The target is a tetratricopeptide repeat protein from Verrucomicrobium, with the sequence: MALLPDRLSQTLRRCEGYGELGMWHQAWEELEDLPDQDRTRLPALIWRVRTLVGMGFHRNAVSLGGSLVRTFPASVGVKGVMCEALIALARSETQTGDPQVARECLAQCLEIDPDRRQGILSMPEFRHFASALLGD

The starting design is a 64-residue minibinder: SLVFFILDFLFAIILFLRKRGLLSKEEADKLIRIPFRVYDYFMREEIENSPSFRKARKKKKKKK

Modelled complex:
């Protein structure tokens, strides 16, 4: 008889709340408090990618997200968070890094989810630049 | 780097076994946790030792 939400669900709801407030280090600590068997479950891993993006660890987010996409290719949640990570890394690389890496990240994102093209082109960082990168 | 190579290697083995029908979906899901535990271990060390993370943690150091 389960009268309370399970621990994983409660933890992830707190992560969502912390994320909405921009408190990504607190979301990280919530994930660190999970038991080992929960830390490697898909919903927790999705939030781990999302938290890494929020904390600014974009390469780590793309690395984990990529492994998740290869493992769970049909998961909408995984595709979504991987695209979020790729866009975040692309923004960072466009501003202070390698534009070729940014172009590759956006190409990967569109390969995973082509419907994001309009959203990417509407972003200020990409409006002028992404059209050239994506071969509009 | 090293973590992503380990993940790719272990992922490929598990995916191959799953495609060959040697693993059920539940078995593959359990096994795939192993490479993600490896990633979690190395990533935690990398992230928590980074300067930006340590600064944020110090800002939060209200308790002793």
């Amino acid at each position: 008889m389960a009268l309370l939400p399970d621990r994983l669900s409660q933890t992830l709801r707190r992560c969502e709340g912390y994320g909405e407030l921009g408190m990504w280090h607190q979301a990280w600590e919530e994930l660190e408090d999970l038991p080992d068997q929960d830390r490697t479950r898909l919903p927790a891993l999705i939030w781990r990618v999302r938290t890494l993006v929020g904390m600014g660890f974009h390469r780590n987010a793309v690395s984990l997200g990529g492994s998740l996409v290869r493992t769970f290719p049909a998961s909408v949640g995984v595709k979504g968070v991987m695209c979020e990570a790729l866009i975040a890394l692309a923004r960072s690389e466009t501003q202070t890094g390698d534009p070729q890496v940014a172009r590759e990240c956006l190409a990967q994102c569109l390969e995973i989810d082509p419907d994001r093209r309009q959203g990417i082109l509407s972003m200020p960082e990409f409006r002028h630049f992404a059209s050239a990168l994506l071969g509009d | 780097s090293l973590v992503f190579f380990i993940l790719d290697f272990l992922f490929a083995i598990i995916l191959f076994l799953r495609k060959r029908g040697l693993l059920s979906k539940e078995e593959a899901d359990k096994l795939i946790r192993i490479p993600f535990r490896v990633y979690d271990y190395f990533m935690r060390e990398e992230i928590e030792n980074s300067p930006s993370f340590r600064k944020a943690r110090k800002k939060k150091k209200k308790k002793k």

The target site is mostly helical. It offers nonpolar side chains, including Trp28, Leu52, Phe57, Leu64 and Leu68, among polar and charged ones such as Glu29, Thr40, Arg48 and Thr71. All structures and effects on binding described here are computed, and none has been tested experimentally. The starting binder, initially the best design so far, cannot be placed reliably on the target. Mutations always refer to the binder.

With p.Phe11Tyr and p.Glu46Met, predicted binding suffers. A ring in helix 1 gains a hydroxyl and helix 2 loses a negative charge, but without a reliable placement no contact explains the result.

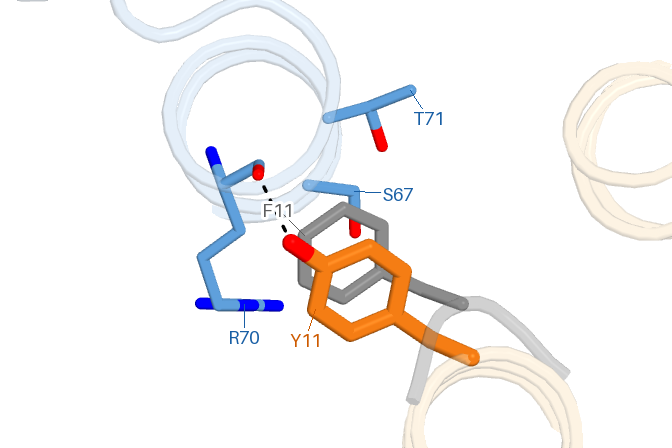
The binder mutation p.Phe11Tyr, old side chain gray and new orange, with target Ser67, Arg70 and Thr71 in blue. The close-ups each come from a single predicted structure, whose polar contacts are dashed; the description keeps to bonds found in a majority of the models.

The mutant combining p.Phe11Tyr and p.Asp29Tyr is set against the best design so far, and its modelled binding is inferior. Its position is again uncertain. Tyr11 is common to both setbacks, although it is never tested alone.

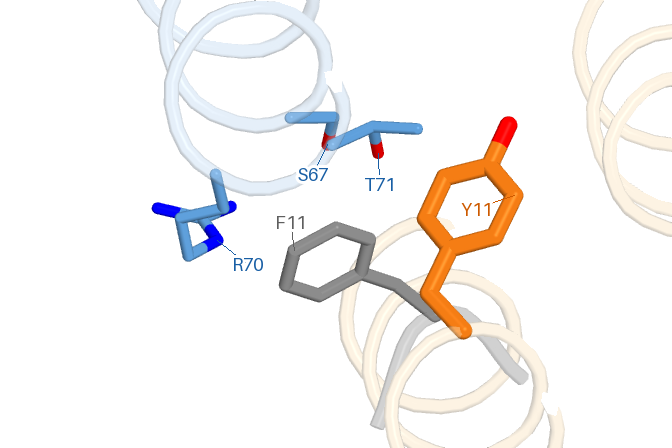
The p.Phe11Tyr mutation beside target Ser67, Arg70 and Thr71.

Following p.Phe36Gln and p.Ile47Lys, the complex shows impaired binding in the prediction. Two hydrophobic residues of helix 2 become polar, possibly removing surface that the binder could bury.

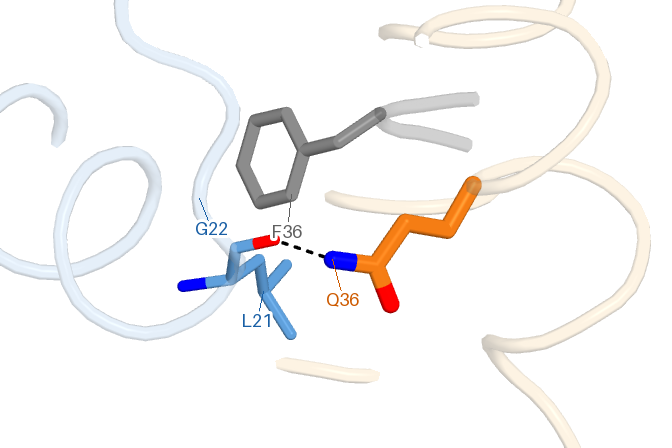
The p.Phe36Gln mutation near target Leu21 and Gly22, with the old binder superposed on the new pose.

If the binder carries p.Leu7Tyr and p.Met43Tyr, it is expected to bind less strongly. Bulky rings replace aliphatic chains in helices 1 and 2, and no dependable complex shows which is responsible.

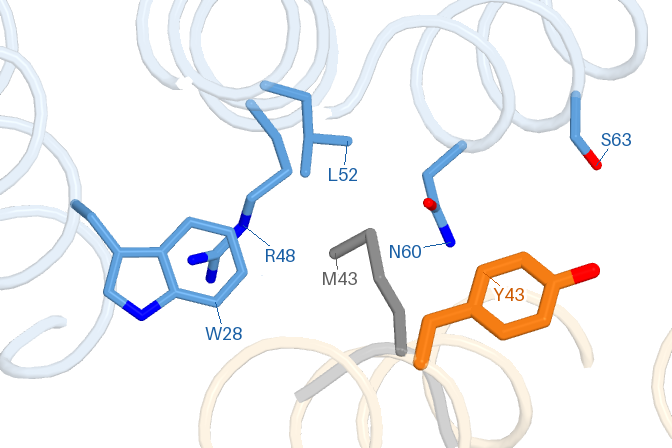
The p.Met43Tyr mutation with target Trp28, Arg48, Leu52 and Asn60.

Computationally, the binder carrying p.Phe4His and p.Arg33Ala binds comparably to the best design so far. A more polar ring in helix 1 and a lost charge in helix 2 leave the placement unresolved, and neither is kept.

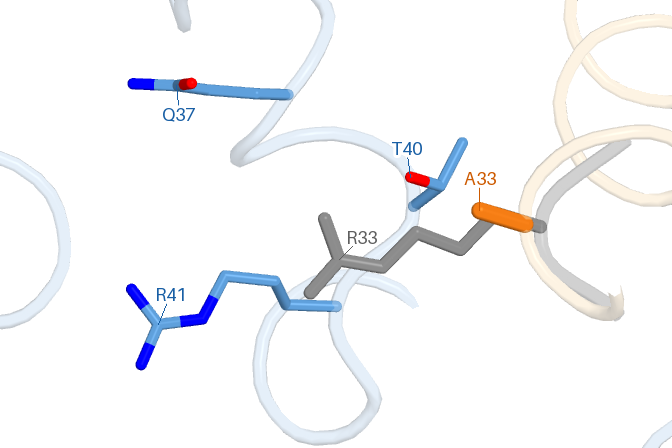
The p.Arg33Ala mutation with target Gln37, Thr40 and Arg41.

For p.Asp29Lys with p.Tyr39Arg, the estimate is essentially no change in affinity. Making helix 2 considerably more positive in this way does not settle the binder on the target.

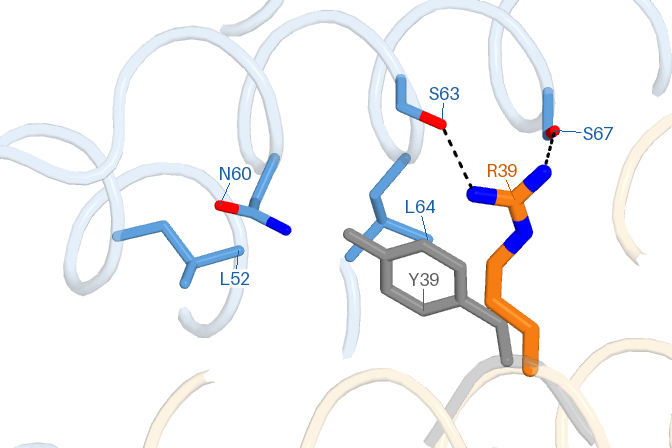
The p.Tyr39Arg mutation with target Asn60, Ser63, Leu64 and Ser67.

With p.Asp8Ala and p.Ile47Leu, computed binding weakens. Helix 1 loses a carboxylate, while a side chain in helix 2 changes only its branching. Their effects cannot be separated.

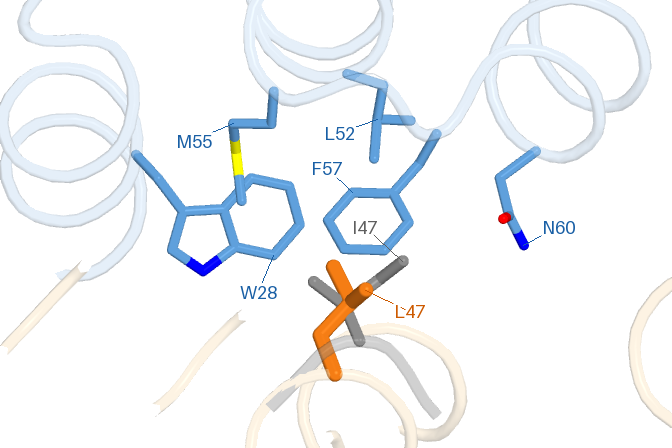
The p.Ile47Leu mutation with target Trp28, Leu52, Met55 and Phe57.

The p.Leu7His and p.Phe53Tyr mutant, compared with the best design so far, is predicted to be inferior. The mutations add polarity to helices 1 and 3, but there are no trustworthy contacts to interpret.

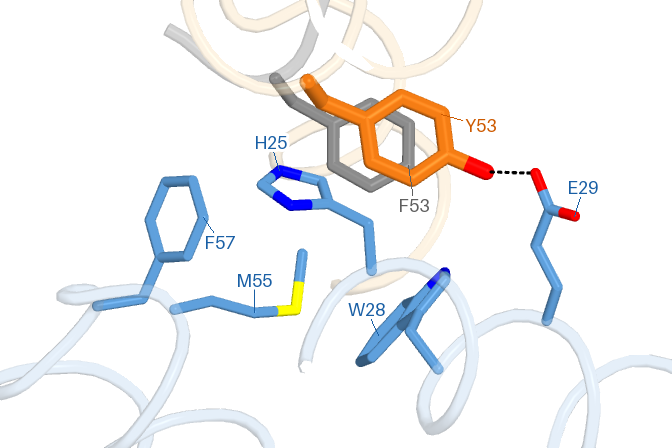
The p.Phe53Tyr mutation with target His25, Trp28, Met55 and Phe57.

Following p.Arg54Lys, modelled binding is about the same. The exchange preserves a long, positive side chain in helix 3, which may be why it matters little.

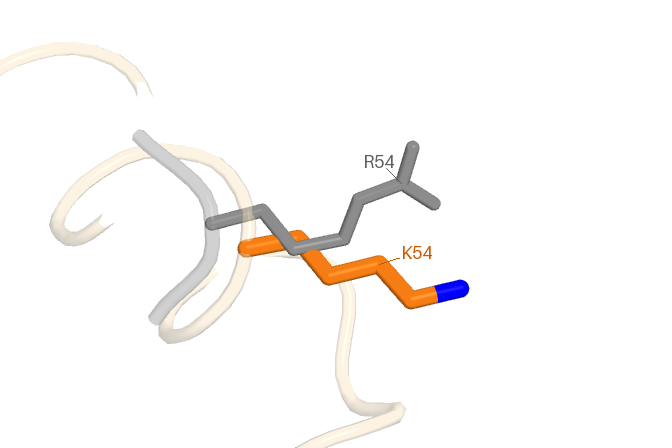
The p.Arg54Lys mutation, with no target residue near enough to draw.

If p.Phe36Thr is introduced alone, the binder is expected to hold the target less strongly. Although its placement stays uncertain, this result and the earlier Gln36 mutant suggest that a large aromatic residue suits the position better than a smaller polar one.

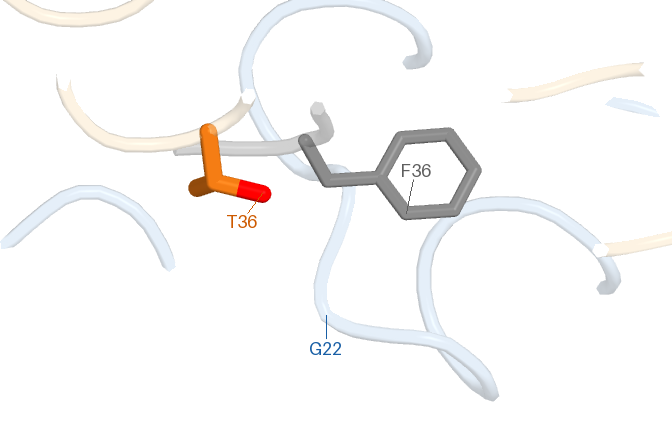
The p.Phe36Thr mutation near target Gly22, with the old binder superposed on the new pose.

In the calculations, the binder carrying p.Arg33Thr and p.Glu48Lys performs much like the best design so far. Removing one charge and reversing another in helix 2 yields no defined interface.

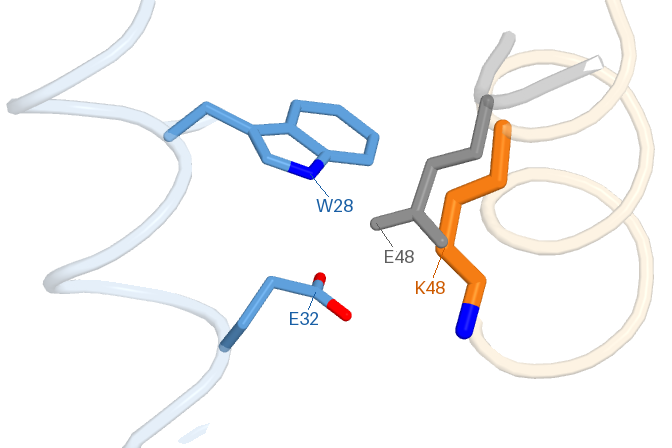
The p.Glu48Lys mutation with target Trp28 and Glu32.

For p.Asp8Glu with p.Met43Asp, the prediction is a loss in affinity. The first merely lengthens an acid, whereas the second replaces a hydrophobic chain with a charge that is costly to bury. Asp43 is the likelier cause, but it is not isolated.

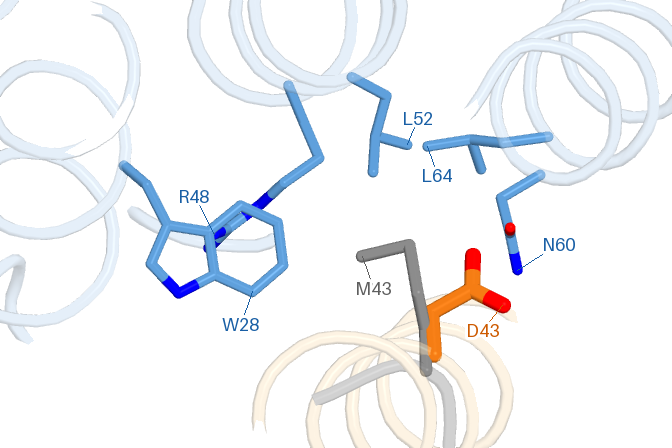
The p.Met43Asp mutation with target Trp28, Arg48, Leu52 and Asn60.

With p.Asp29Ser and p.Phe53Tyr, predicted binding declines. Both mutants containing Tyr53 fare worse, so its hydroxyl may be unwelcome, though each has a second mutation and neither docks convincingly. The starting sequence remains the best design so far.

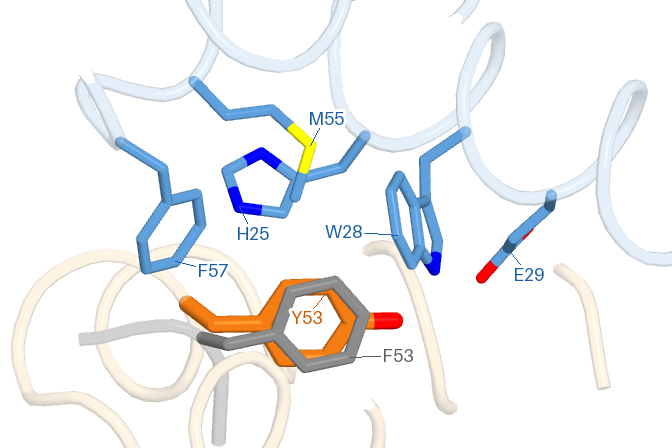
The p.Phe53Tyr mutation beside target His25, Trp28, Glu29 and Phe57.

The p.Met43Leu mutant is set against the best design so far, and its computed binding is far superior. The previously unplaced binder now adopts a defined position, with Leu43 of helix 2 resting against target Trp28, Arg48, Leu52 and Asn60. Leucine is branched and less flexible than methionine, and it plausibly fills this partly hydrophobic patch at a smaller entropic cost. A need for a compact nonpolar residue would also fit the poorer mutants containing Tyr43 and Asp43. Leu43 is carried forward.

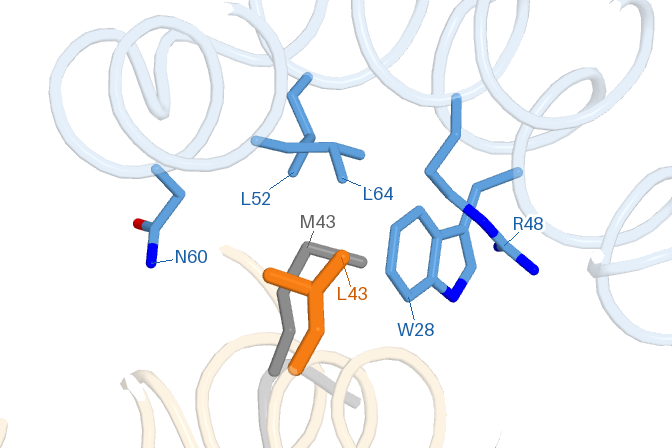
The p.Met43Leu mutation with target Trp28, Arg48, Leu52, Asn60 and Leu64.

Following p.Arg33Ser and p.Ile47Ser, the modelled complex shows severely impaired binding. Beforehand, binder Arg33 hydrogen-bonds to target Thr40 and the backbone of Gln37, while binder Ile47 lies against target Trp28, Leu52, Phe57 and Asn60. With both helix 2 residues shortened to serine, reliable placement is lost. Ile47 shares much of its patch with Leu43, so lost hydrophobic packing is a likely cause, although Ser33 may contribute. Both mutations are discarded.

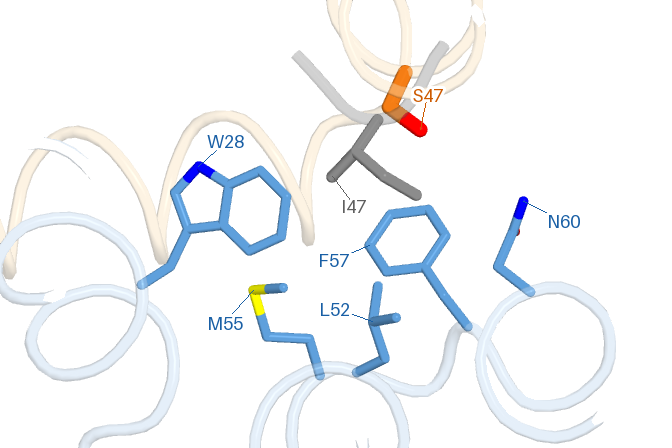
The p.Ile47Ser mutation, superposed on the earlier design's pose, with target Trp28, Leu52, Phe57 and Asn60.

If the binder receives p.Arg20Lys and p.Arg33Gln, it is expected to bind more strongly. Position 20, in helix 1, has no persistent target contact before or after. Binder Gln33 keeps a hydrogen bond to target Thr40 but gives up arginine's packing there and its bond to the Gln37 backbone. Binder Leu43 also loses contact with target Trp28. These contacts do not explain the gain, and neither mutation can be credited alone. Both are retained.

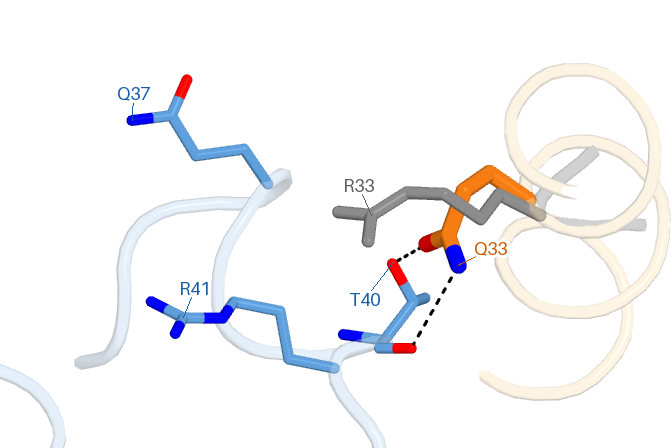
The p.Arg33Gln mutation with target Gln37, Thr40 and Arg41.

Computationally, the binder carrying p.Leu15Tyr and p.Ala56Thr compares unfavorably with the best design so far. In helix 1, Leu15 touches target Thr71, whereas the larger tyrosine meets Pro73 instead. In helix 3, Thr56 preserves alanine's contact with target His25 and adds a hydrogen bond, but neighbouring binder Arg57 loses its salt bridge to target Glu29. The new bond may not repay the shifted packing and lost ion pair. Neither mutation is kept.

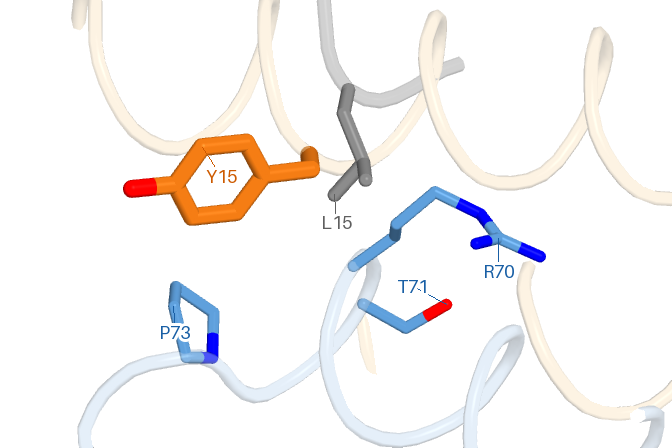
The p.Leu15Tyr mutation with target Arg70, Thr71 and Pro73.

For p.Phe36Tyr with p.Lys60Phe, the prediction is a gain in affinity. Binder Phe36 sits among target Thr40, Leu45, Leu68, Thr71 and Phe72. Tyrosine keeps these contacts except Phe72, reaches Leu64 and Ser67, and hydrogen-bonds to Thr71 and the backbone of Ser67 and Leu68. Unlike glutamine or threonine, it supplies a polar group without sacrificing the ring. In helix 3, Lys60 only grazes target Gln26 and Glu29, while phenylalanine lies against both and against His25. Binder Phe11 also gains contact with target Thr71. Either mutation could account for the improvement, and both are kept.

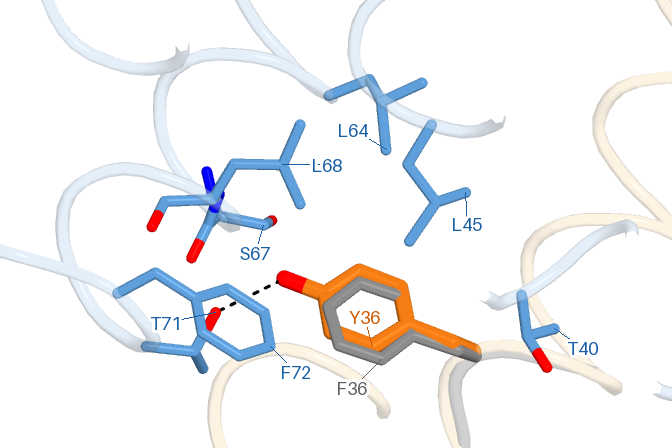
The p.Phe36Tyr mutation with target Thr40, Leu45, Leu64, Ser67, Leu68, Thr71 and Phe72.

The best design overall combines p.Arg20Lys, p.Arg33Gln, p.Phe36Tyr, p.Met43Leu and p.Lys60Phe. Its interface is modelled with confidence, and its predicted binding is far better than that of the start. Its sequence is: SLVFFILDFLFAIILFLRKKGLLSKEEADKLIQIPYRVYDYFLREEIENSPSFRKARKKFKKKK

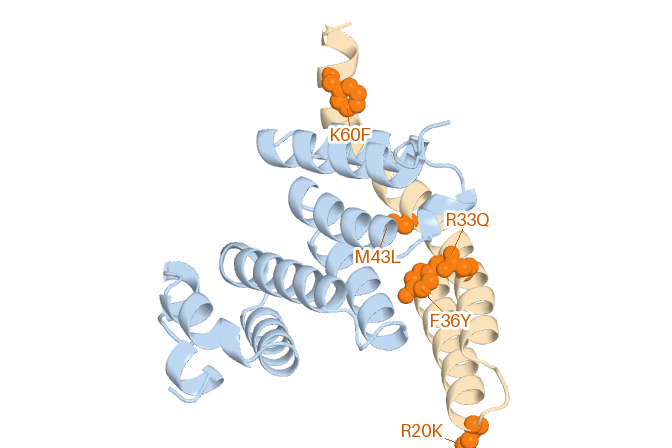
The final complex, with the target pale blue, the binder pale orange and side chains differing from the start as orange spheres.

The predictions favor an interface centred on binder helix 2. The clearest preference is for leucine at position 43, which joins Ile47 against target Trp28 and Leu52. Position 36 favors an aromatic ring, with tyrosine also able to hydrogen-bond around target Ser67 and Thr71, while a neutral glutamine at 33 suffices to engage target Thr40. On the flanks, binder Phe11 and Leu15 cover target Thr71, and binder Phe53 and Phe60 bring nonpolar rings to target His25. The final model also has salt bridges from binder Asp8 to target Arg70, Asp40 to target Arg39 and Arg48, Arg44 to target Glu32, and Arg57 to target Glu29, though their individual worth is untested.

The predictions argue against a small polar residue at binder position 36. More tentatively, because the evidence comes from paired mutations, they disfavor an acid or bulky ring at 43, replacement of Ile47, and tyrosine at 11, 15 or 53.